Student: The target is a HIT domain-containing protein from Actinomycetes.

Target sequence: MWTGDTGTPAGSAMILPRAHRTTVFDLTSREWISTKGLLRRMKDLIAADHAPQGWNVGWNVGPVGGQSVFHAHCHLVPRYAAEPLAGRGIRHWIKDPANRPAARTV

Starting minibinder: SIKKKEKRLDRLSKKFLKKLKKSKNKNARALYRKMAKADPKGHNLVFPAAEWFPGNSKDTEEIKELTAEIVAVLEADEDEDEDEDQ

In silico complex, binder last:
Amino acid sequence: MWTGDTGTPAGSAMILPRAHRTTVFDLTSREWISTKGLLRRMKDLIAADHAPQGWNVGWNVGPVGGQSVFHAHCHLVPRYAAEPLAGRGIRHWIKDPANRPAARTV
Amino acid sequence: SIKKKEKRLDRLSKKFLKKLKKSKNKNARALYRKMAKADPKGHNLVFPAAEWFPGNSKDTEEIKELTAEIVAVLEADEDEDEDEDQ
Repeated sequence: MWTGDTGTPAGSAMILPRAHRTTVFDLTSREWISTKGLLRRMKDLIAADHAPQGWNVGWNVGPVGGQSVFHAHCHLVPRYAAEPLAGRGIRHWIKDPANRPAARTV
Repeated sequence: SIKKKEKRLDRLSKKFLKKLKKSKNKNARALYRKMAKADPKGHNLVFPAAEWFPGNSKDTEEIKELTAEIVAVLEADEDEDEDEDQ
């Protein structure tokens, strides 16, 4: 089953600095290097238990980017071929016609 | 509020780490060890979704509940300050 407890793809995780950093751009070099190591290790652990066919990795930055807690947090999201939206990544909703600027007015 | 969400996260994070370290569940201890190995100075935390901890012991259920609570706090983009519900 590809659906997790919160309706997201099963096996998701978050990685965040212990110290308060508002965005990914505020991470120290040590926090950044450590995040990379954790991503790899957690990807391997998730893959062993859930066998996903793909992944999304990312941060939301600022309210316009969808950040609602101003403590940087990286989403590690496994993806599955059986998803109705399999193959659609972050640009799918950004490219939605509802996100287009209004035509110039009359 | 943002400040209220950050206080919840800090409290939940500390409780979560304590549970992982002392857990009877081997996946929970493995997660703690992977964090310590990749991040020996503890610069970061990892919060997996509940399905990472197979099994149904009381200890495992507490870890799953904390994980879900942390995820809910982080995933509540704008909902917690529902001024637009008025």

Tutor: All structures and binding outcomes here are computed, not measured.

Student: Does predicted binding get worse or better with the binder mutation D39->M?

Tutor: Worse, most likely. In a binder loop, D39 hydrogen-bonds to target S34 and rests against S34 and L38. The methionine candidate cannot be placed reliably, so a poor fit for the longer side chain is only an inference.

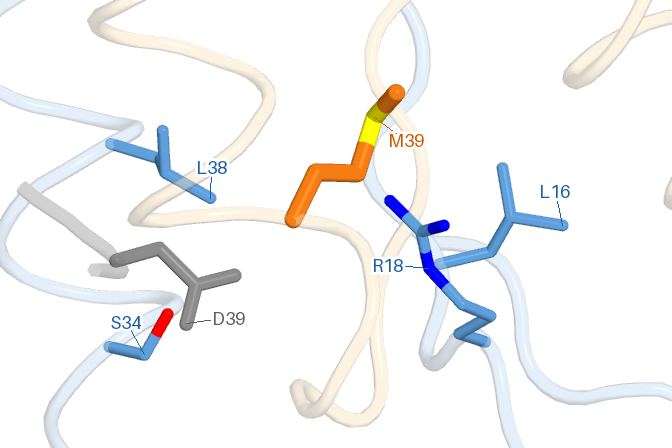
D39->M overlaid on the parent's pose, with the old side chain gray, the new one orange, and target L16, R18, S34 and L38 blue. Each close-up shows one of several predicted models, with close polar atoms joined by dashes; the text goes by what most predictions agree on, which may be fewer bonds.

Student: Can L9->I out-bind the parent sequence?

Tutor: No, it is predicted to tie. L9, in the first helix, only grazes target H71, and isoleucine finds no lasting partner. Elsewhere, the binder gains contacts with target M1, while its W52 leaves target M42.

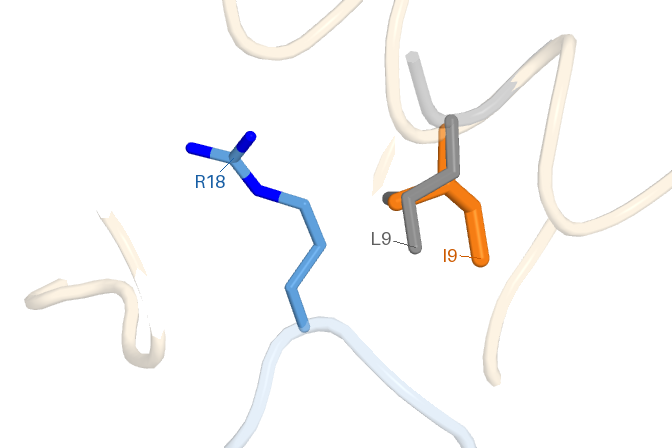
L9->I near target R18, with the parent overlaid on the candidate's pose.

Student: Rate N44->D: helps, hurts, or neutral?

Tutor: It hurts predicted binding. From the binder's strand, N44 nestles against target I15, L16, P17 and L38, hydrogen-bonding to S34, T35 and the E31 backbone. Aspartate yields no trustworthy placement; burying a negative charge here may be costly.

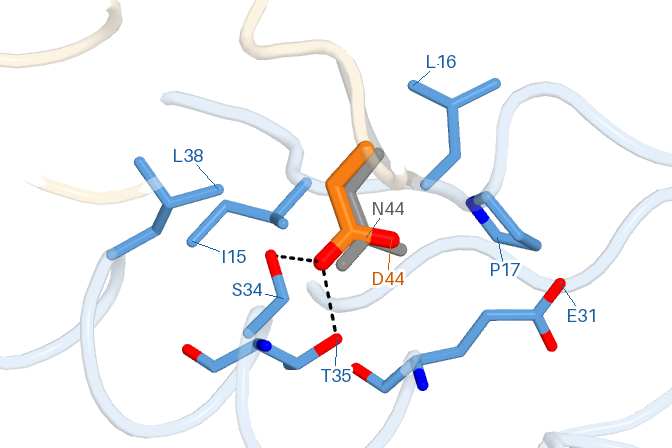
N44->D among target I15, L16, P17, E31, S34, T35 and L38.

Student: Does E75->D represent an improvement?

Tutor: No; modelled binding is neither better nor worse. E75, in the third helix, has no stable target contact, and aspartate merely brushes target V69.

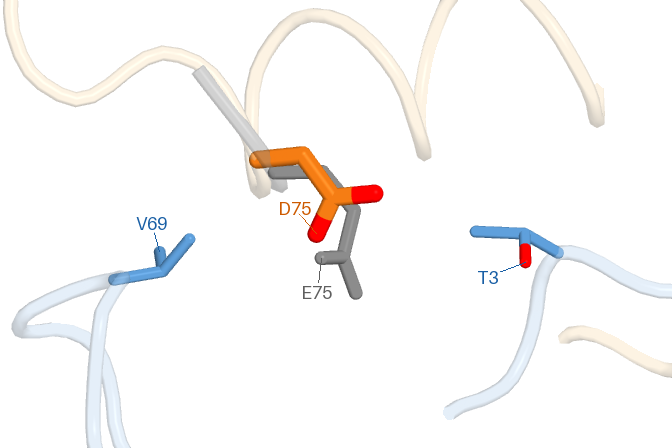
E75->D near target T3 and V69, with the parent overlaid on the candidate's pose.

Student: Is binding worse or better with W52->F?

Tutor: Better, the predictions say, so this becomes the parent sequence. The loop tryptophan touches target G11, M42, L45 and I46 and hydrogen-bonds to the G11 and S12 backbone. Phenylalanine keeps only L45. The smaller ring may fit more easily, but the contacts don't explain the gain.

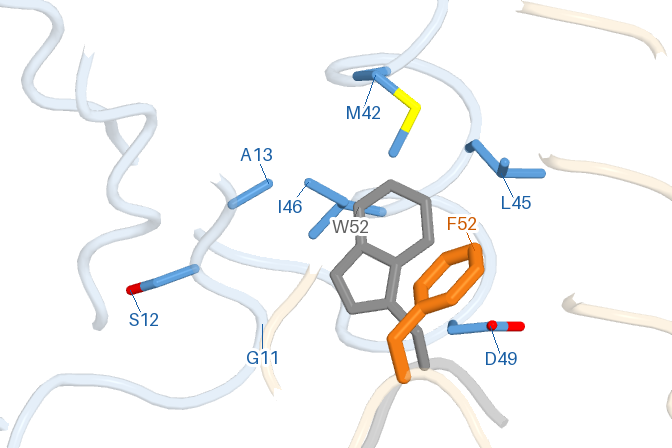
W52->F beside target G11, S12, M42, L45 and I46.

Student: Can E51->D out-bind this new parent?

Tutor: No, the computed result is a tie. Both loop residues touch target A10 and hydrogen-bond to the G11 backbone. Aspartate avoids glutamate's closeness to the like-charged target D5, without evident benefit.

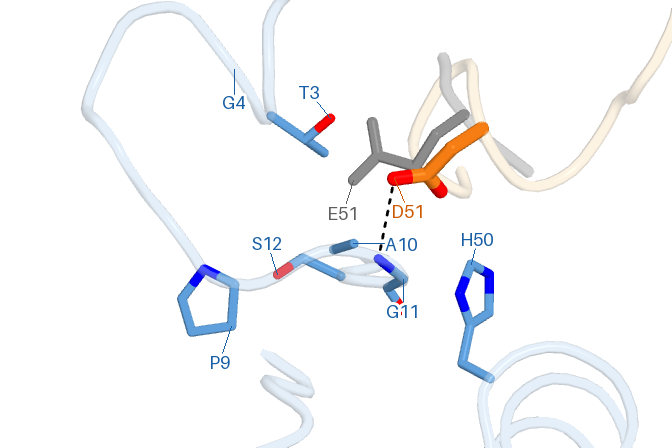
E51->D beside target A10, G11 and S12.

Student: Does N27->Y help, hurt, or make no difference?

Tutor: It is predicted to hurt. N27, in the second helix, hydrogen-bonds to target D49. Tyrosine also makes that bond and leans against D49 too, so the contacts leave the decline unexplained.

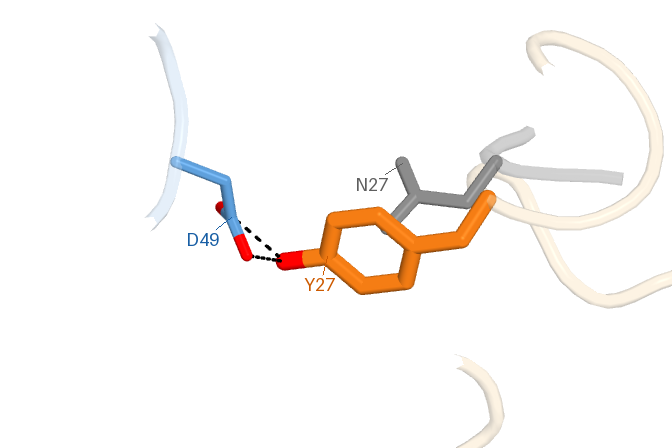
N27->Y next to target D49.

Student: Is D39->H an improvement?

Tutor: No, a large predicted regression. Histidine hydrogen-bonds to target R18 but gives up aspartate's contacts with S34 and L38. Binder A38 also loses target L38 and R41, and binder N44 loses target P17, suggesting that the ring unsettles its neighbours.

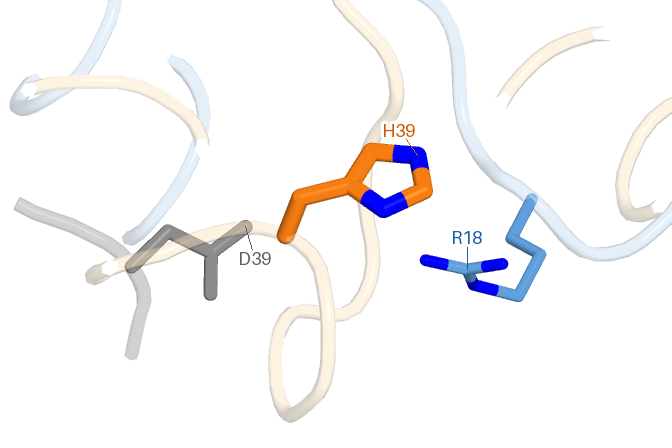
D39->H near target R18, with the parent overlaid on the candidate's pose.

Student: Does binding get worse or better with L74->K?

Tutor: Far worse, by prediction. L74, in the third helix, lies against target L16 and H71, whereas lysine holds no steady contact. The binder shifts: its F16 meets target M42 and L45, while its E6 loses target H20 and its L31 trades target M42 for R41. A charge probably suits leucine's hydrophobic spot poorly.

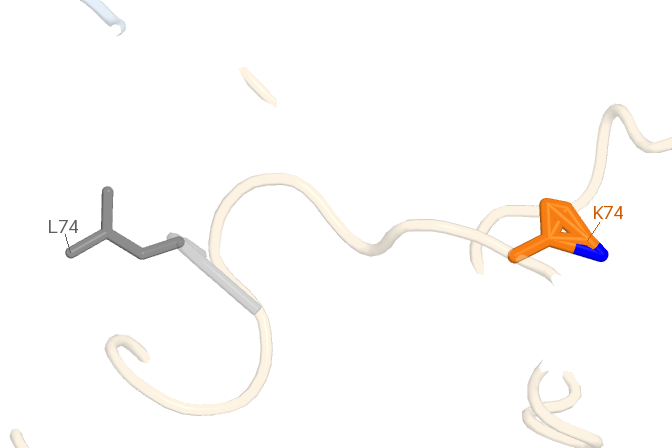
L74->K, with the parent overlaid on the candidate's pose and no target residue close enough to draw.

Student: Can L74->I out-bind the parent sequence?

Tutor: No, expect a tie. Isoleucine keeps target L16 and exchanges H71 for W2 and V69. Hydrophobic character seems to matter more than exact shape. Leucine stays.

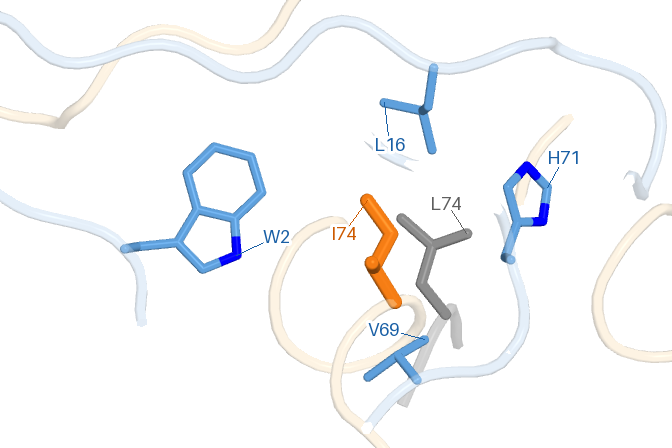
L74->I among target W2, L16, V69 and H71.

Student: Rate D39->M with F52 now present: helps, hurts, or neutral?

Tutor: It hurts predicted binding greatly. Aspartate sits against target S34 and L38, while methionine again leaves the binding arrangement uncertain. Together with histidine, this suggests a need for something short, perhaps also acidic.

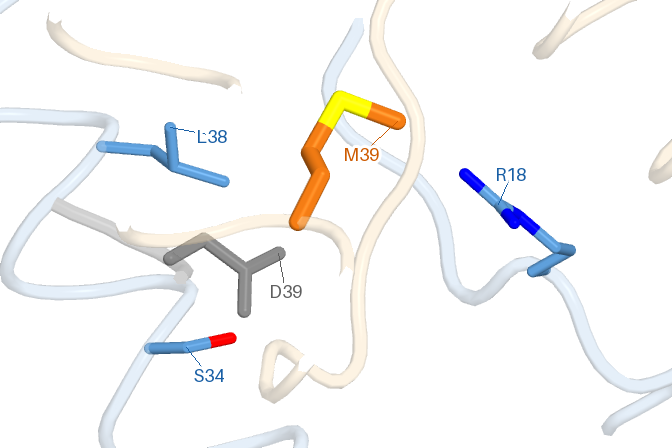
D39->M overlaid on the parent's pose, near target R18, S34 and L38.

Student: Does V46->W improve binding?

Tutor: No, it is a modelled regression. The strand valine touches target I15, L38 and M42. Tryptophan loses I15, although binder M35 gains target R41 and M42. The large ring may fit this hydrophobic patch less neatly.

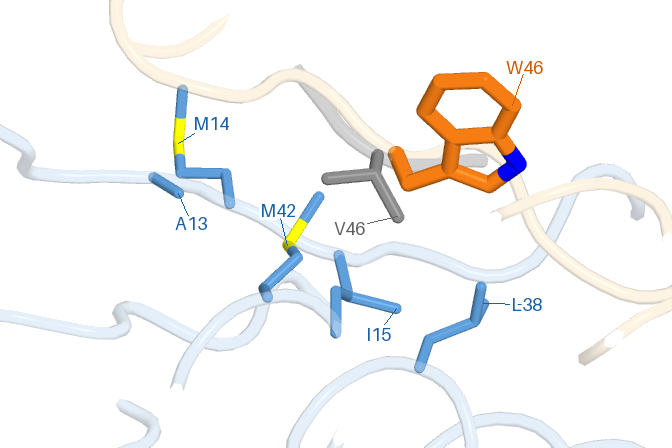
V46->W beside target I15, L38 and M42.

Student: Is binding worse or better with K34->E?

Tutor: Far better in the predictions, and the mutation joins F52 in the parent sequence. Both side chains reach from the second helix to target R41 and L45, but glutamate adds a salt bridge with R41. Replacing a positive charge with a negative one beside arginine probably explains the gain.

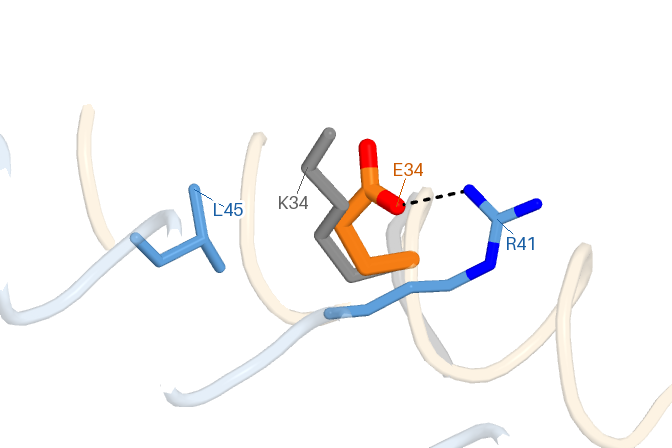
K34->E beside target R41 and L45.

Student: Can F47->V out-bind that parent?

Tutor: Yes, it is predicted to, and V47 is carried forward. This strand position keeps its backbone hydrogen bond with target M14 but stops touching L16. Binder L9 now reaches target L16, binder D10 forms a salt bridge with target R18, and binder S13 touches R18 too. The smaller side chain may let the first helix settle closer.

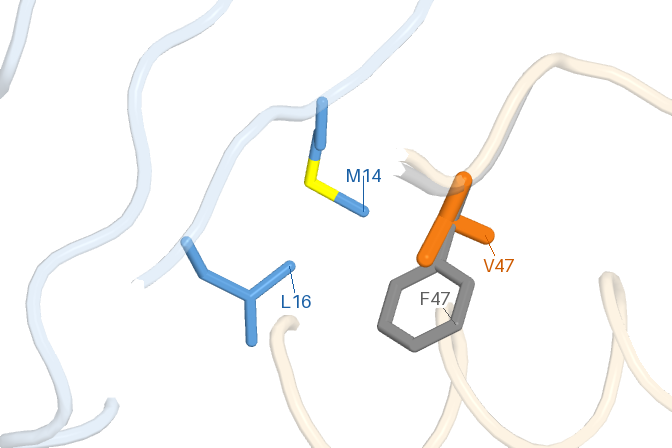
F47->V beside target M14 and L16.

Student: How does N44->V rate: helpful, harmful, or neutral?

Tutor: Neutral for computed binding, so asparagine stays. Valine loses the hydrogen bonds to target E31, S34 and T35 but fits against E31, S34 and L38. Those bonds appear dispensable when a compact, uncharged residue fills the space.

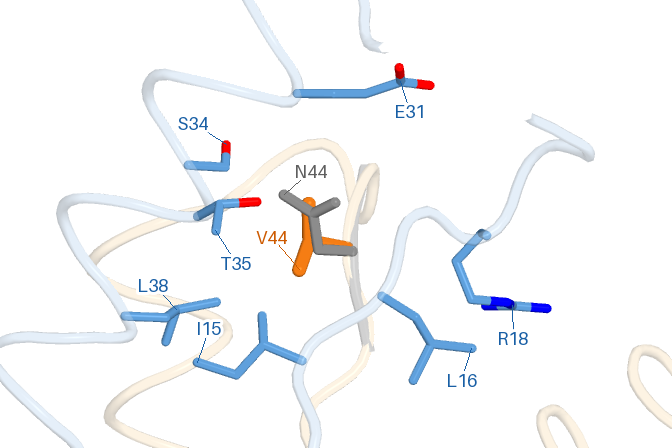
N44->V among target E31, S34, T35 and L38.

Student: Does N44->Y represent an improvement?

Tutor: No, a steep regression in predicted binding. Tyrosine keeps hydrogen bonds to target T35 and the E31 backbone and presses against more of the pocket. However, binder L9, S13 and D39 lose target L16, R18 and S34, respectively. Its bulk plausibly pries the surrounding interface apart.

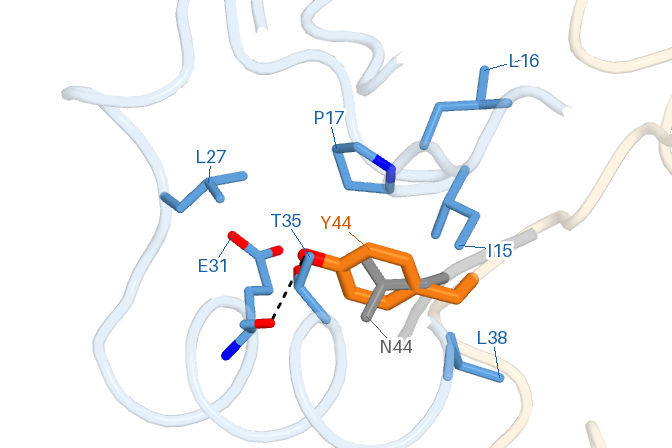
N44->Y among target I15, L16, P17, E31, T35 and L38.

Student: Which design comes out best overall?

Tutor: The one with K34->E + F47->V + W52->F, predicted to bind far better than the start, with a confidently modelled interface.

Its sequence: SIKKKEKRLDRLSKKFLKKLKKSKNKNARALYREMAKADPKGHNLVVPAAEFFPGNSKDTEEIKELTAEIVAVLEADEDEDEDEDQ

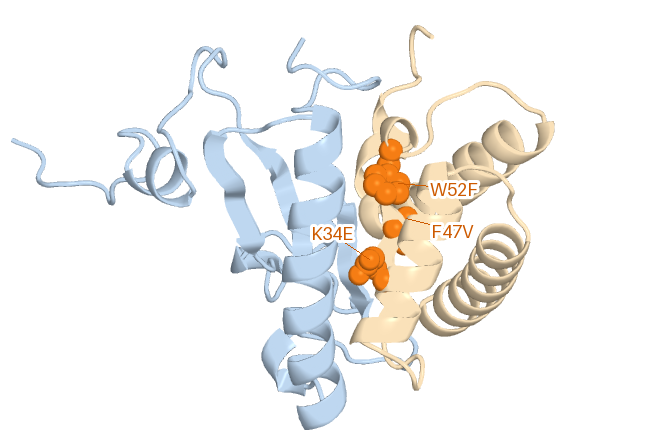
The final complex, with the target pale blue, the binder pale orange, and the side chains from K34->E + F47->V + W52->F as orange spheres.

Student: What does this target want from a binder?

Tutor: The predictions favor backbone pairing of binder H43, L45, V47 and A49 with target R18, L16, M14 and S12. Around it, they favor modest size: something compact and uncharged at binder position 44, valine at 46 and 47, and phenylalanine over tryptophan at 52. They also prefer glutamate at 34 facing target R41, aspartate at 39, asparagine over tyrosine at 27, and leucine or isoleucine at 74 against target L16.

Conservative swaps at binder positions 9, 51 and 75 change little in the parents where they appear. The predictions argue against aromatic bulk at 44, 46 and 47, aspartate at 44, methionine or histidine at 39, and lysine at 34 or 74.